# Fitting an antibody to a MoaD/ThiS family protein

The site on this MoaD/ThiS family protein mixes aliphatic and aromatic side chains with charged ones and exposed backbone groups. An antibody Fv must cover the nonpolar surface without depriving nearby polar atoms of partners.

Target: MKVKIKGVLHLKELIGNERELDIPENLKIGELLSCFLPQLKDLNSPMRILINGQSINFLNGMETLLKEGDEITFLPFATGG

Starting Fv: VH: QVQLVQSGAEVKKPGSSVKVSCKASGGTLRNYPISWVRQAPGQGLEWMGWILPKLGIVNYAQKFQGRVIITADESSNTAYMELNSLKSEDTAVYYCAKGPEFSSDWDSDTDYYILDIWGQGTMVTVSS VL: DIVLTQTPLSLPVSLGDQASISCRSSQSLVLSSGNSYLHWYLQKPGQSPKLLIYKASNRASGVPDRFSGSGSGTDFTLKISRVEAEDLGVYFCSQDLDPLLTTFGAGTKLELK

In silico complex, binder last:
């Protein structure tokens, strides 16, 4: 199945503006990150992860299942800087 | 320790296909990202793609998208790379190589895309 | 695409010499944690490549401590403090900051004068 990933602000340079991934059905967001974006663990600032505009904190967190056509957005968590 | 043993050299005509095998021993192929890298005679290294059998994920370099098929057979502990529509510029040694054991735990501090073990290489010659 | 430029392309040495190989990236490979996504491989004559250094400065298992890697941002260096005959071959740098597209430098051939 196909999903799209994109980074916003400084994450755009690391993740890209918009990239399409071909993944198996029922892949979890945590598994996608570990496989395709493990370098995000090396960032010293927090980030937000949105699936179709909704934060994974309002879904199942890292256990959230991905679906065909999902758009996953990575945002820096800016607290005043 | 995991070892990767590849199939023997092949001579192919333009327009045909080749399928190179990469058998793992001393470990379970399913648990490792397996990359394919080629080297034309006297040239540098060119990454083609990888497969992670544990999650059923495959990724191809854009240059090879549509011509390369990377698969794994867990029952024979073997990965495969098939390259279609061969041209003379596809003459190269083809390597499989593995990364460290994959963990789906986000808190794992492992760099999965380093290529820590390589197969011996398979020479594929494309000539008319 | 991230381009890696190695210099020199050929490095003639005598045994016992110190050797230094440069790899320059078209964009930064260092993240805010300080980790660098640059790696070094050695391909001895007639052999497959072998991992030598990962994340700029970490020696792979079994690699002698005469090999050291350093660098930050876009400029990286591999040093050999005393070249031995088994060190001859072609050295490649590689990056995987973009996990969807690994790239390699063109290689530096370490050879006897």
């Amino acid at each position: 199945m196909k999903v799209k990933i994109k980074g916003v602000l400084h994450l755009k340079e690391l993740i890209g503006n918009e990239r399409e991934l071909d993944i198996p059905e029922n892949l979890k967001i945590g598994e996608l990150l570990s496989c395709f974006l493990p370098q995000l663990k090396d960032l010293n600032s927090p980030m937000r992860i949105l699936i179709n505009g909704q934060s994974i904190n309002f879904l199942n967190g890292m256990e959230t299942l991905l679906k065909e056509g999902d758009e996953i957005t990575f945002l820096p968590f800016a607290t005043g800087g | 320790q995991v070892q990767l043993v590849q199939s023997g050299a092949e001579v192919k005509k333009p327009g045909s296909s080749v399928k190179v095998s990469c058998k793992a021993s001393g470990g379970t192929l399913r648990n490792y990202p397996i990359s394919w890298v080629r080297q034309a005679p006297g040239q540098g290294l060119e990454w083609m793609g990888w497969i992670l059998p544990k999650l059923g994920i495959v990724n191809y370099a854009q240059k090879f998208q549509g011509r390369v098929i990377i698969t794994a057979d867990e029952s024979s502990n073997t990965a495969y790379m098939e390259l279609n529509s061969l041209k003379s510029e596809d003459t190269a040694v083809y390597y499989c190589a593995k990364g460290p054991e994959f963990s789906s735990d986000w808190d794992s501090d492992t760099d999965y895309y380093i290529l820590d073990i390589w197969g011996q290489g398979t020479m594929v010659t494309v000539s008319s | 695409d991230i381009v890696l430029t190695q210099t020199p392309l050929s490095l003639p040495v005598s045994l016992g010499d110190q050797a230094s190989i440069s790899c320059r990236s078209s964009q930064s490979l260092v993240l805010s944690s300080g980790n660098s996504y640059l790696h070094w491989y050695l391909q001895k004559p007639g052999q497959s490549p072998k991992l030598l250094i990962y994340k700029a400065s970490n020696r792979a298992s079994g690699v002698p401590d005469r090999f050291s890697g350093s660098g930050s941002g876009t400029d990286f260096t591999l040093k050999i403090s005393r070249v031995e005959a088994e060190d001859l071959g072609v050295y490649f740098c590689s990056q995987d900051l973009d996990p969807l597209l690994t790239t390699f430098g063109a290689g530096t051939k370490l050879e006897l004068k």

All complexes here are models, and all outcomes are computed from them rather than measured. Antibody residues are marked HC (heavy chain) or LC (light chain) and numbered sequentially along each chain; unmarked residues belong to the target.

## LC S33→D, D98→F and P99→G

LC S33 hydrogen-bonds to the backbone of D42, LC D98 forms a salt bridge with R19, and LC P99 rests on F36. Predicted affinity following these mutations turns out lower. The candidate finds no reliable binding mode. An acid beside D42, a lost salt bridge and a looser loop could each contribute.

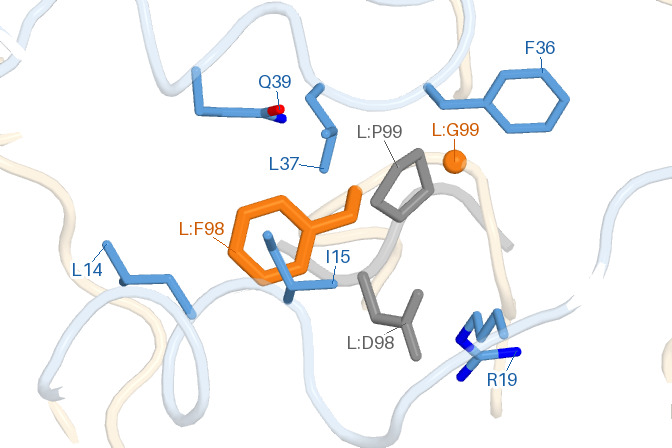
LC D98→F and P99→G near R19 and F36, with old side chains gray, new ones orange and target residues blue. These views use one predicted model apiece and draw its polar contacts as dashes; the discussion ignores those that don't recur across predictions.

## HC S104→V with LC Y37→M and P99→F

HC S104 hydrogen-bonds through its backbone to S34. LC Y37 lies against Q39 and hydrogen-bonds to D42, while LC P99 touches F36. Against the running best, this candidate is predicted to bind more weakly. Its placement is uncertain. Methionine cannot replace the tyrosine hydroxyl, though that is only one possible cause.

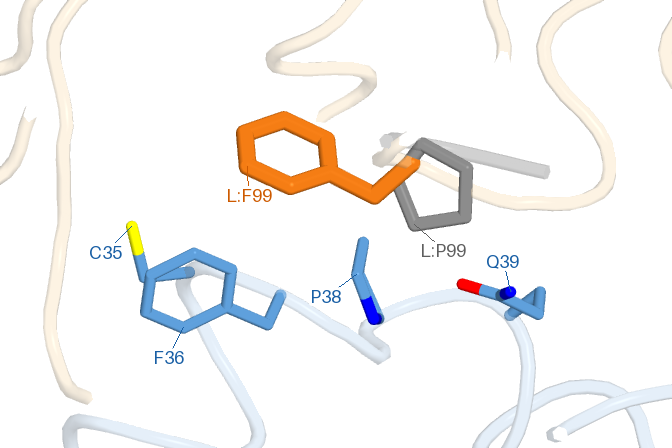
LC P99→F, overlaid on the earlier design's pose, near C35, F36, P38 and Q39.

## HC L55→G with LC L100→I

HC L55 covers L27 and E31, and LC L100 meets R19, L21 and F36. As a variant of the running best, the pair is a weaker predicted binder. No dependable complex emerges, perhaps because glycine removes packing surface while isoleucine reshapes another nonpolar contact.

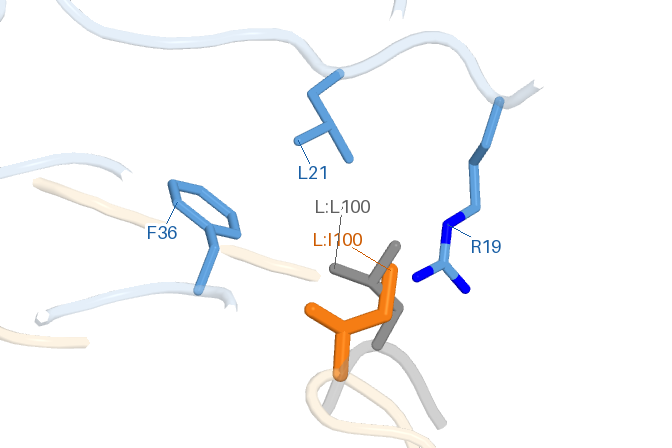
LC L100→I beside R19, L21 and F36.

## HC L55→I and S104→R with LC L31→M

HC L55 contacts L27 and E31, the HC S104 backbone bonds to S34, and LC L31 lies across Q39, D42 and L43. With these mutations, the modelled complex stays about as stable as before.

HC I55 shifts to C35, HC R104 forms a salt bridge with E31, and LC M31 additionally reaches L14. LC K55 pairs with D42, but HC W50 loses C35 and LC L100 loses L21. Gains and losses may cancel, and the starting design remains the running best.

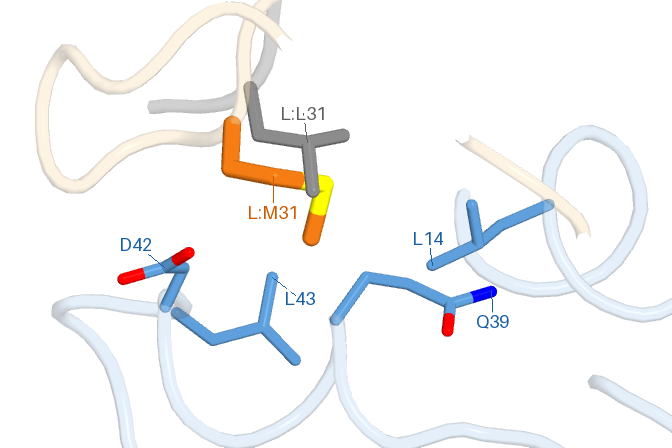
LC L31→M among L14, Q39, D42 and L43.

## HC L55→F and I57→P

Both residues sit in CDR-H2, HC L55 against L27 and E31, and HC I57 against P24, L27, C35 and F36. If these mutations are made, binding is predicted to be poorer. The model settles on no clear arrangement. The aromatic ring may crowd the patch, or proline may distort the loop.

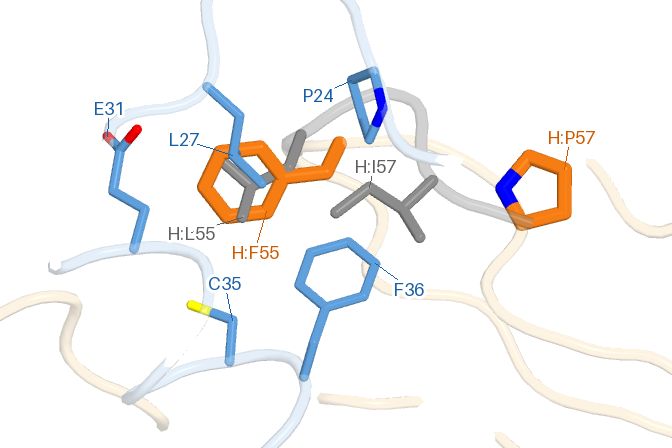
HC L55→F and I57→P facing P24, L27, E31, C35 and F36.

## LC L100→W

This CDR-L3 leucine sits against R19, L21 and F36. After the mutation, the antibody is predicted to bind much more tightly.

Tryptophan keeps those neighbors, reaches I5 and L37, and hydrogen-bonds to the backbone of I15. The indole probably fills a nonpolar recess that leucine leaves partly empty, while its NH satisfies a carbonyl. HC L52 also meets C35 and HC T110 meets K41, although the salt bridge from LC D98 to R19 disappears. This candidate becomes the running best.

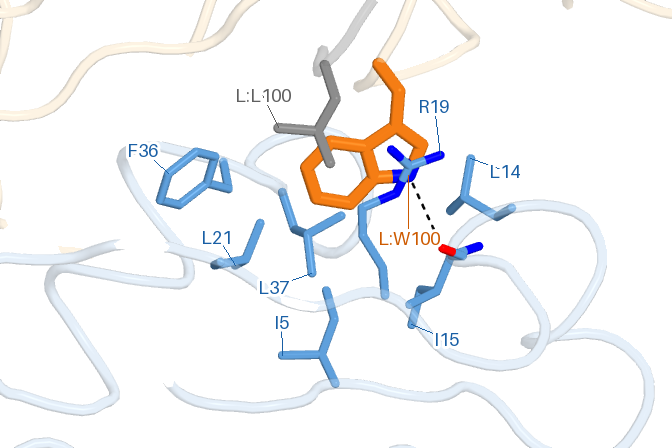
LC L100→W among I5, L14, I15, R19, L21, F36 and L37.

## HC I57→V and Y112→K

HC I57 covers P24, L27, C35 and F36, whereas HC Y112 only grazes S34 and P38. Computed affinity following the two mutations turns out higher.

Valine retains the isoleucine's partners. Lysine hydrogen-bonds to the backbone of S34, though it approaches the like-charged K41, and HC L52 loses C35. The new bond may help, but neither mutation is tested alone. Both are carried forward.

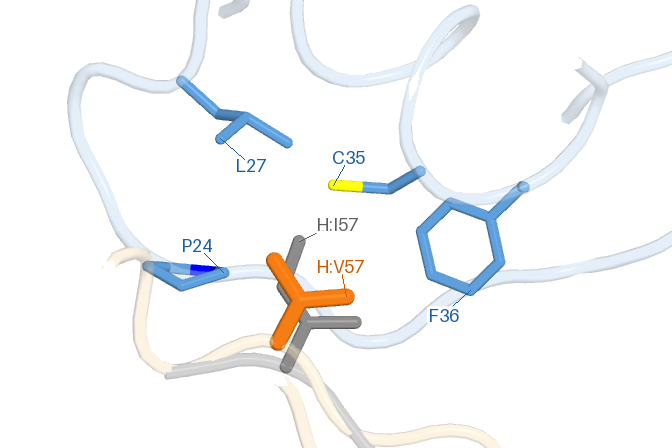
HC I57→V against P24, L27, C35 and F36.

## LC S33→D, P99→L and W100→L

LC S33 bonds to D42, LC P99 now touches L14, L37 and Q39, and LC W100 occupies the recess by I5 and I15. Beside the running best, this candidate's predicted binding is far weaker. It has no trustworthy pose. Undoing the tryptophan's earlier gain probably accounts for part of the loss.

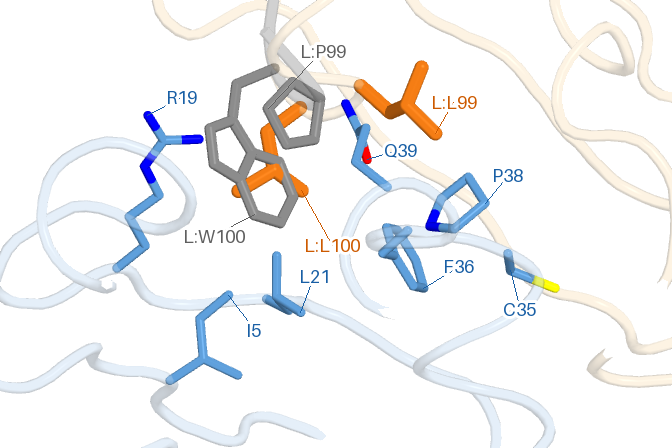
LC W100→L and P99→L near I5, R19, L21, F36 and Q39.

## LC D98→K

At this stage LC D98 merely brushes Q39. The lysine variant of the running best is a weaker binder in the model.

LC K98 hydrogen-bonds to the backbone of E13 and contacts L14, and HC T110 reaches D42. However, LC P99 leaves L37, and LC W100, while now touching I15, loses both I5 and its hydrogen bond to the I15 backbone. The new contacts seem to come at the cost of the tryptophan's seating.

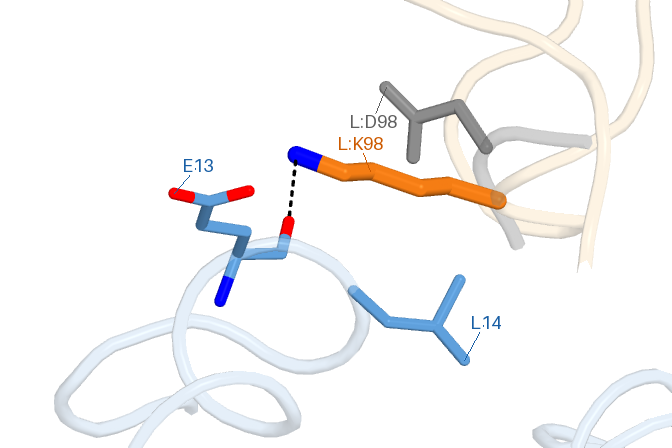
LC D98→K beside E13 and L14.

## LC S32→L

This CDR-L1 serine hydrogen-bonds with D42 and N44 and rests against the latter. Owing to the mutation, the complex is expected to weaken. Leucine keeps only the packing on N44. It may offer too little in exchange for the polar contacts, though their loss need not be the whole explanation.

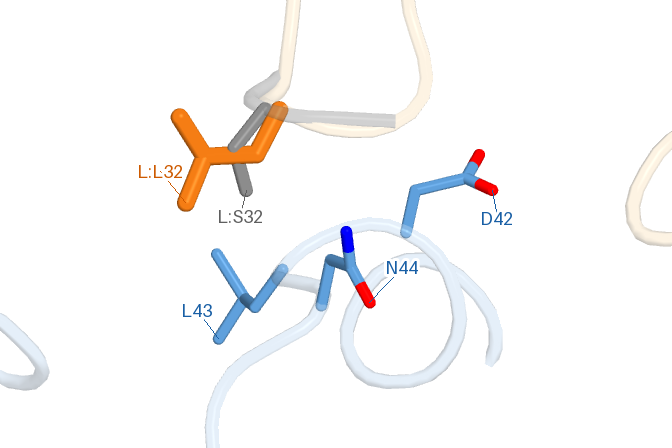
LC S32→L beside D42, L43 and N44.

## HC F102→T and T110→D with LC Y37→H

HC F102 covers S34 and C35, HC T110 touches P38 and K41, and LC Y37 contacts Q39 and bonds to D42. If all three are replaced, binding is expected to be far poorer. No convincing complex forms. Shrinking two aromatic side chains and adding a charge beside P38 are plausible costs that cannot be separated here.

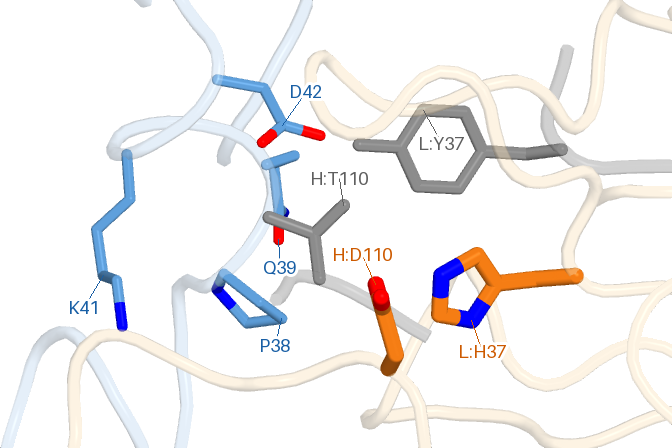
HC T110→D and LC Y37→H near P38, Q39, K41 and D42.

## LC S32→P and N35→S

LC S32 bonds to D42 and N44, and LC N35 to D42. After these mutations, the antibody is predicted to bind about as before.

LC S35 preserves the bond to D42, while LC P32 trades the serine's hydrogen bonds for contact with L43. Those bonds therefore appear dispensable; proline may compensate, as leucine did not, by stiffening the loop and reaching L43. The running best is unchanged.

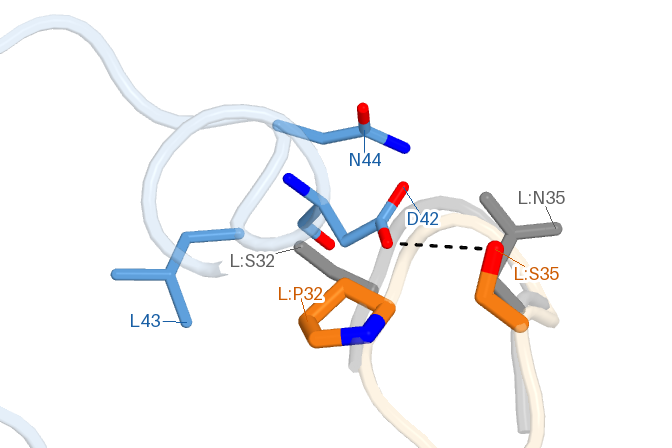
LC S32→P and N35→S along D42, L43 and N44.

## HC V58→A with LC S33→D and Y37→W

HC V58 scarcely reaches F36, while LC S33 and LC Y37 both hydrogen-bond to D42. Predicted affinity following these mutations turns out far lower. The binding mode is unresolved. Both LC mutations remove a hydroxyl from beside D42 and one adds a like charge, which suggests trouble there.

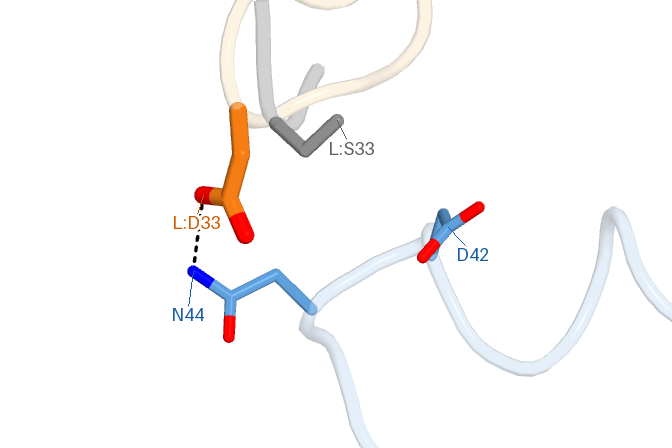
LC S33→D near D42 and N44.

## HC P33→R and K112→Y with LC S32→P

HC P33, in CDR-H1, makes no lasting target contact. HC K112 bonds to the S34 backbone near K41, and LC S32 bonds to D42 and N44. Compared with the running best, modelled binding is stronger.

HC R33 hydrogen-bonds to the backbone of C35, LC P32 meets L43, and the restored HC Y112 makes no steady contact. HC L52 regains C35, while HC T110 leaves K41. The arginine's bond and relief of lysine–lysine repulsion may both help, but no variant isolates either. All three mutations are kept.

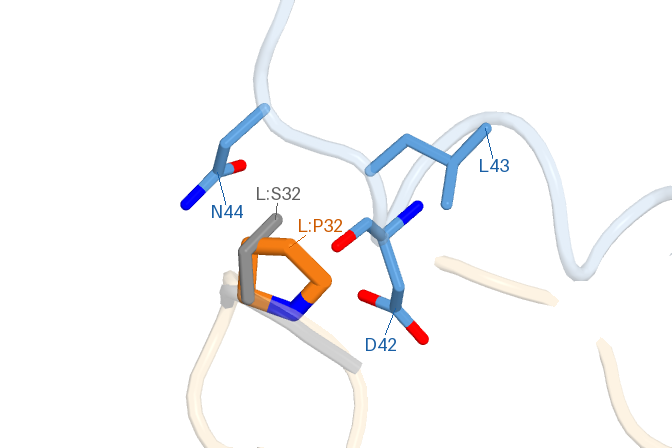
LC S32→P next to D42, L43 and N44.

## HC L55→G with LC S33→D

HC L55 now covers L27, E31 and C35, and LC S33 bonds to D42 through both backbone and side chain. This variant of the running best is a far weaker predicted binder. Like every earlier candidate with either mutation, it lacks a reliable pose. Lost packing and charge repulsion probably share the blame.

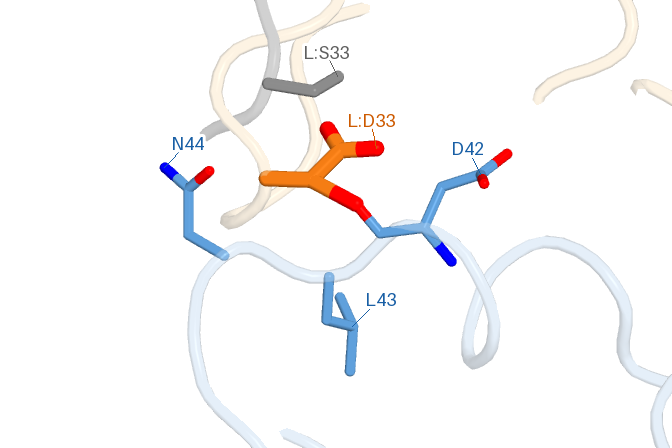
LC S33→D facing D42, L43 and N44.

## LC S33→E

LC S33 lies against D42 and offers it a hydroxyl as well as a backbone hydrogen bond. Owing to this mutation, the modelled complex weakens.

Glutamate keeps the backbone bond and the packing but loses the side-chain bond. HC V57 also leaves L27, and LC P99 leaves Q39. This isolated change supports the inference that an acid is unwelcome beside D42.

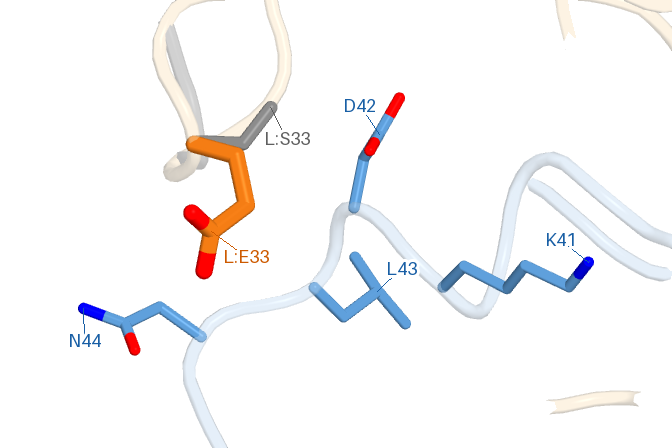
LC S33→E near K41, D42, L43 and N44.

## The resulting design

The best design overall carries HC P33→R and I57→V with LC S32→P and L100→W. Its interface is modelled with confidence, and its predicted binding is far stronger than that of the starting Fv.

Final Fv: VH: QVQLVQSGAEVKKPGSSVKVSCKASGGTLRNYRISWVRQAPGQGLEWMGWILPKLGVVNYAQKFQGRVIITADESSNTAYMELNSLKSEDTAVYYCAKGPEFSSDWDSDTDYYILDIWGQGTMVTVSS VL: DIVLTQTPLSLPVSLGDQASISCRSSQSLVLPSGNSYLHWYLQKPGQSPKLLIYKASNRASGVPDRFSGSGSGTDFTLKISRVEAEDLGVYFCSQDLDPWLTTFGAGTKLELK

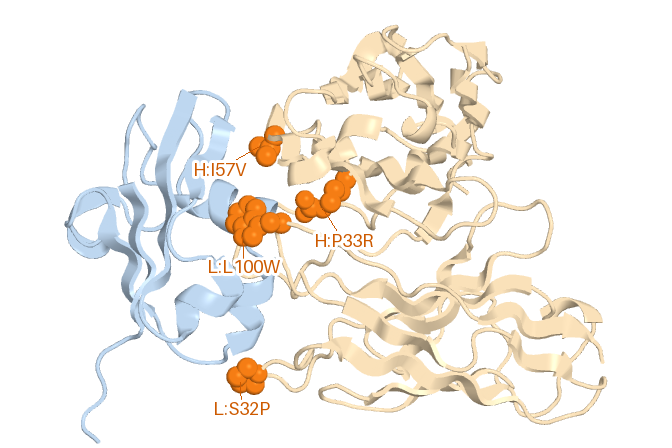
The whole final complex, with the target pale blue, the antibody pale orange and side chains that differ from the start as orange spheres.

## What this target wants

The predictions most clearly favor tryptophan at LC 100, spanning I5, L21, F36 and L37 and bonding to the I15 backbone. Across P24, L27 and C35, they favor aliphatic side chains at HC 55 and 57. The aromatic HC W50, F102, W106 and Y113 cover the helical stretch from L33 to K41, although none is varied alone, and HC R33 adds a donor to the C35 backbone.

Around D42, the models favor neutral hydrogen-bond donors at LC 33, 35 and 37, with proline tolerated at LC 32. They disfavor an acid at LC 33, leucine at LC 32, and lysine at LC 98, which appears to unseat the tryptophan. On evidence from combined mutations only, they also argue against glycine at HC 55 and against replacing LC P99 or LC Y37.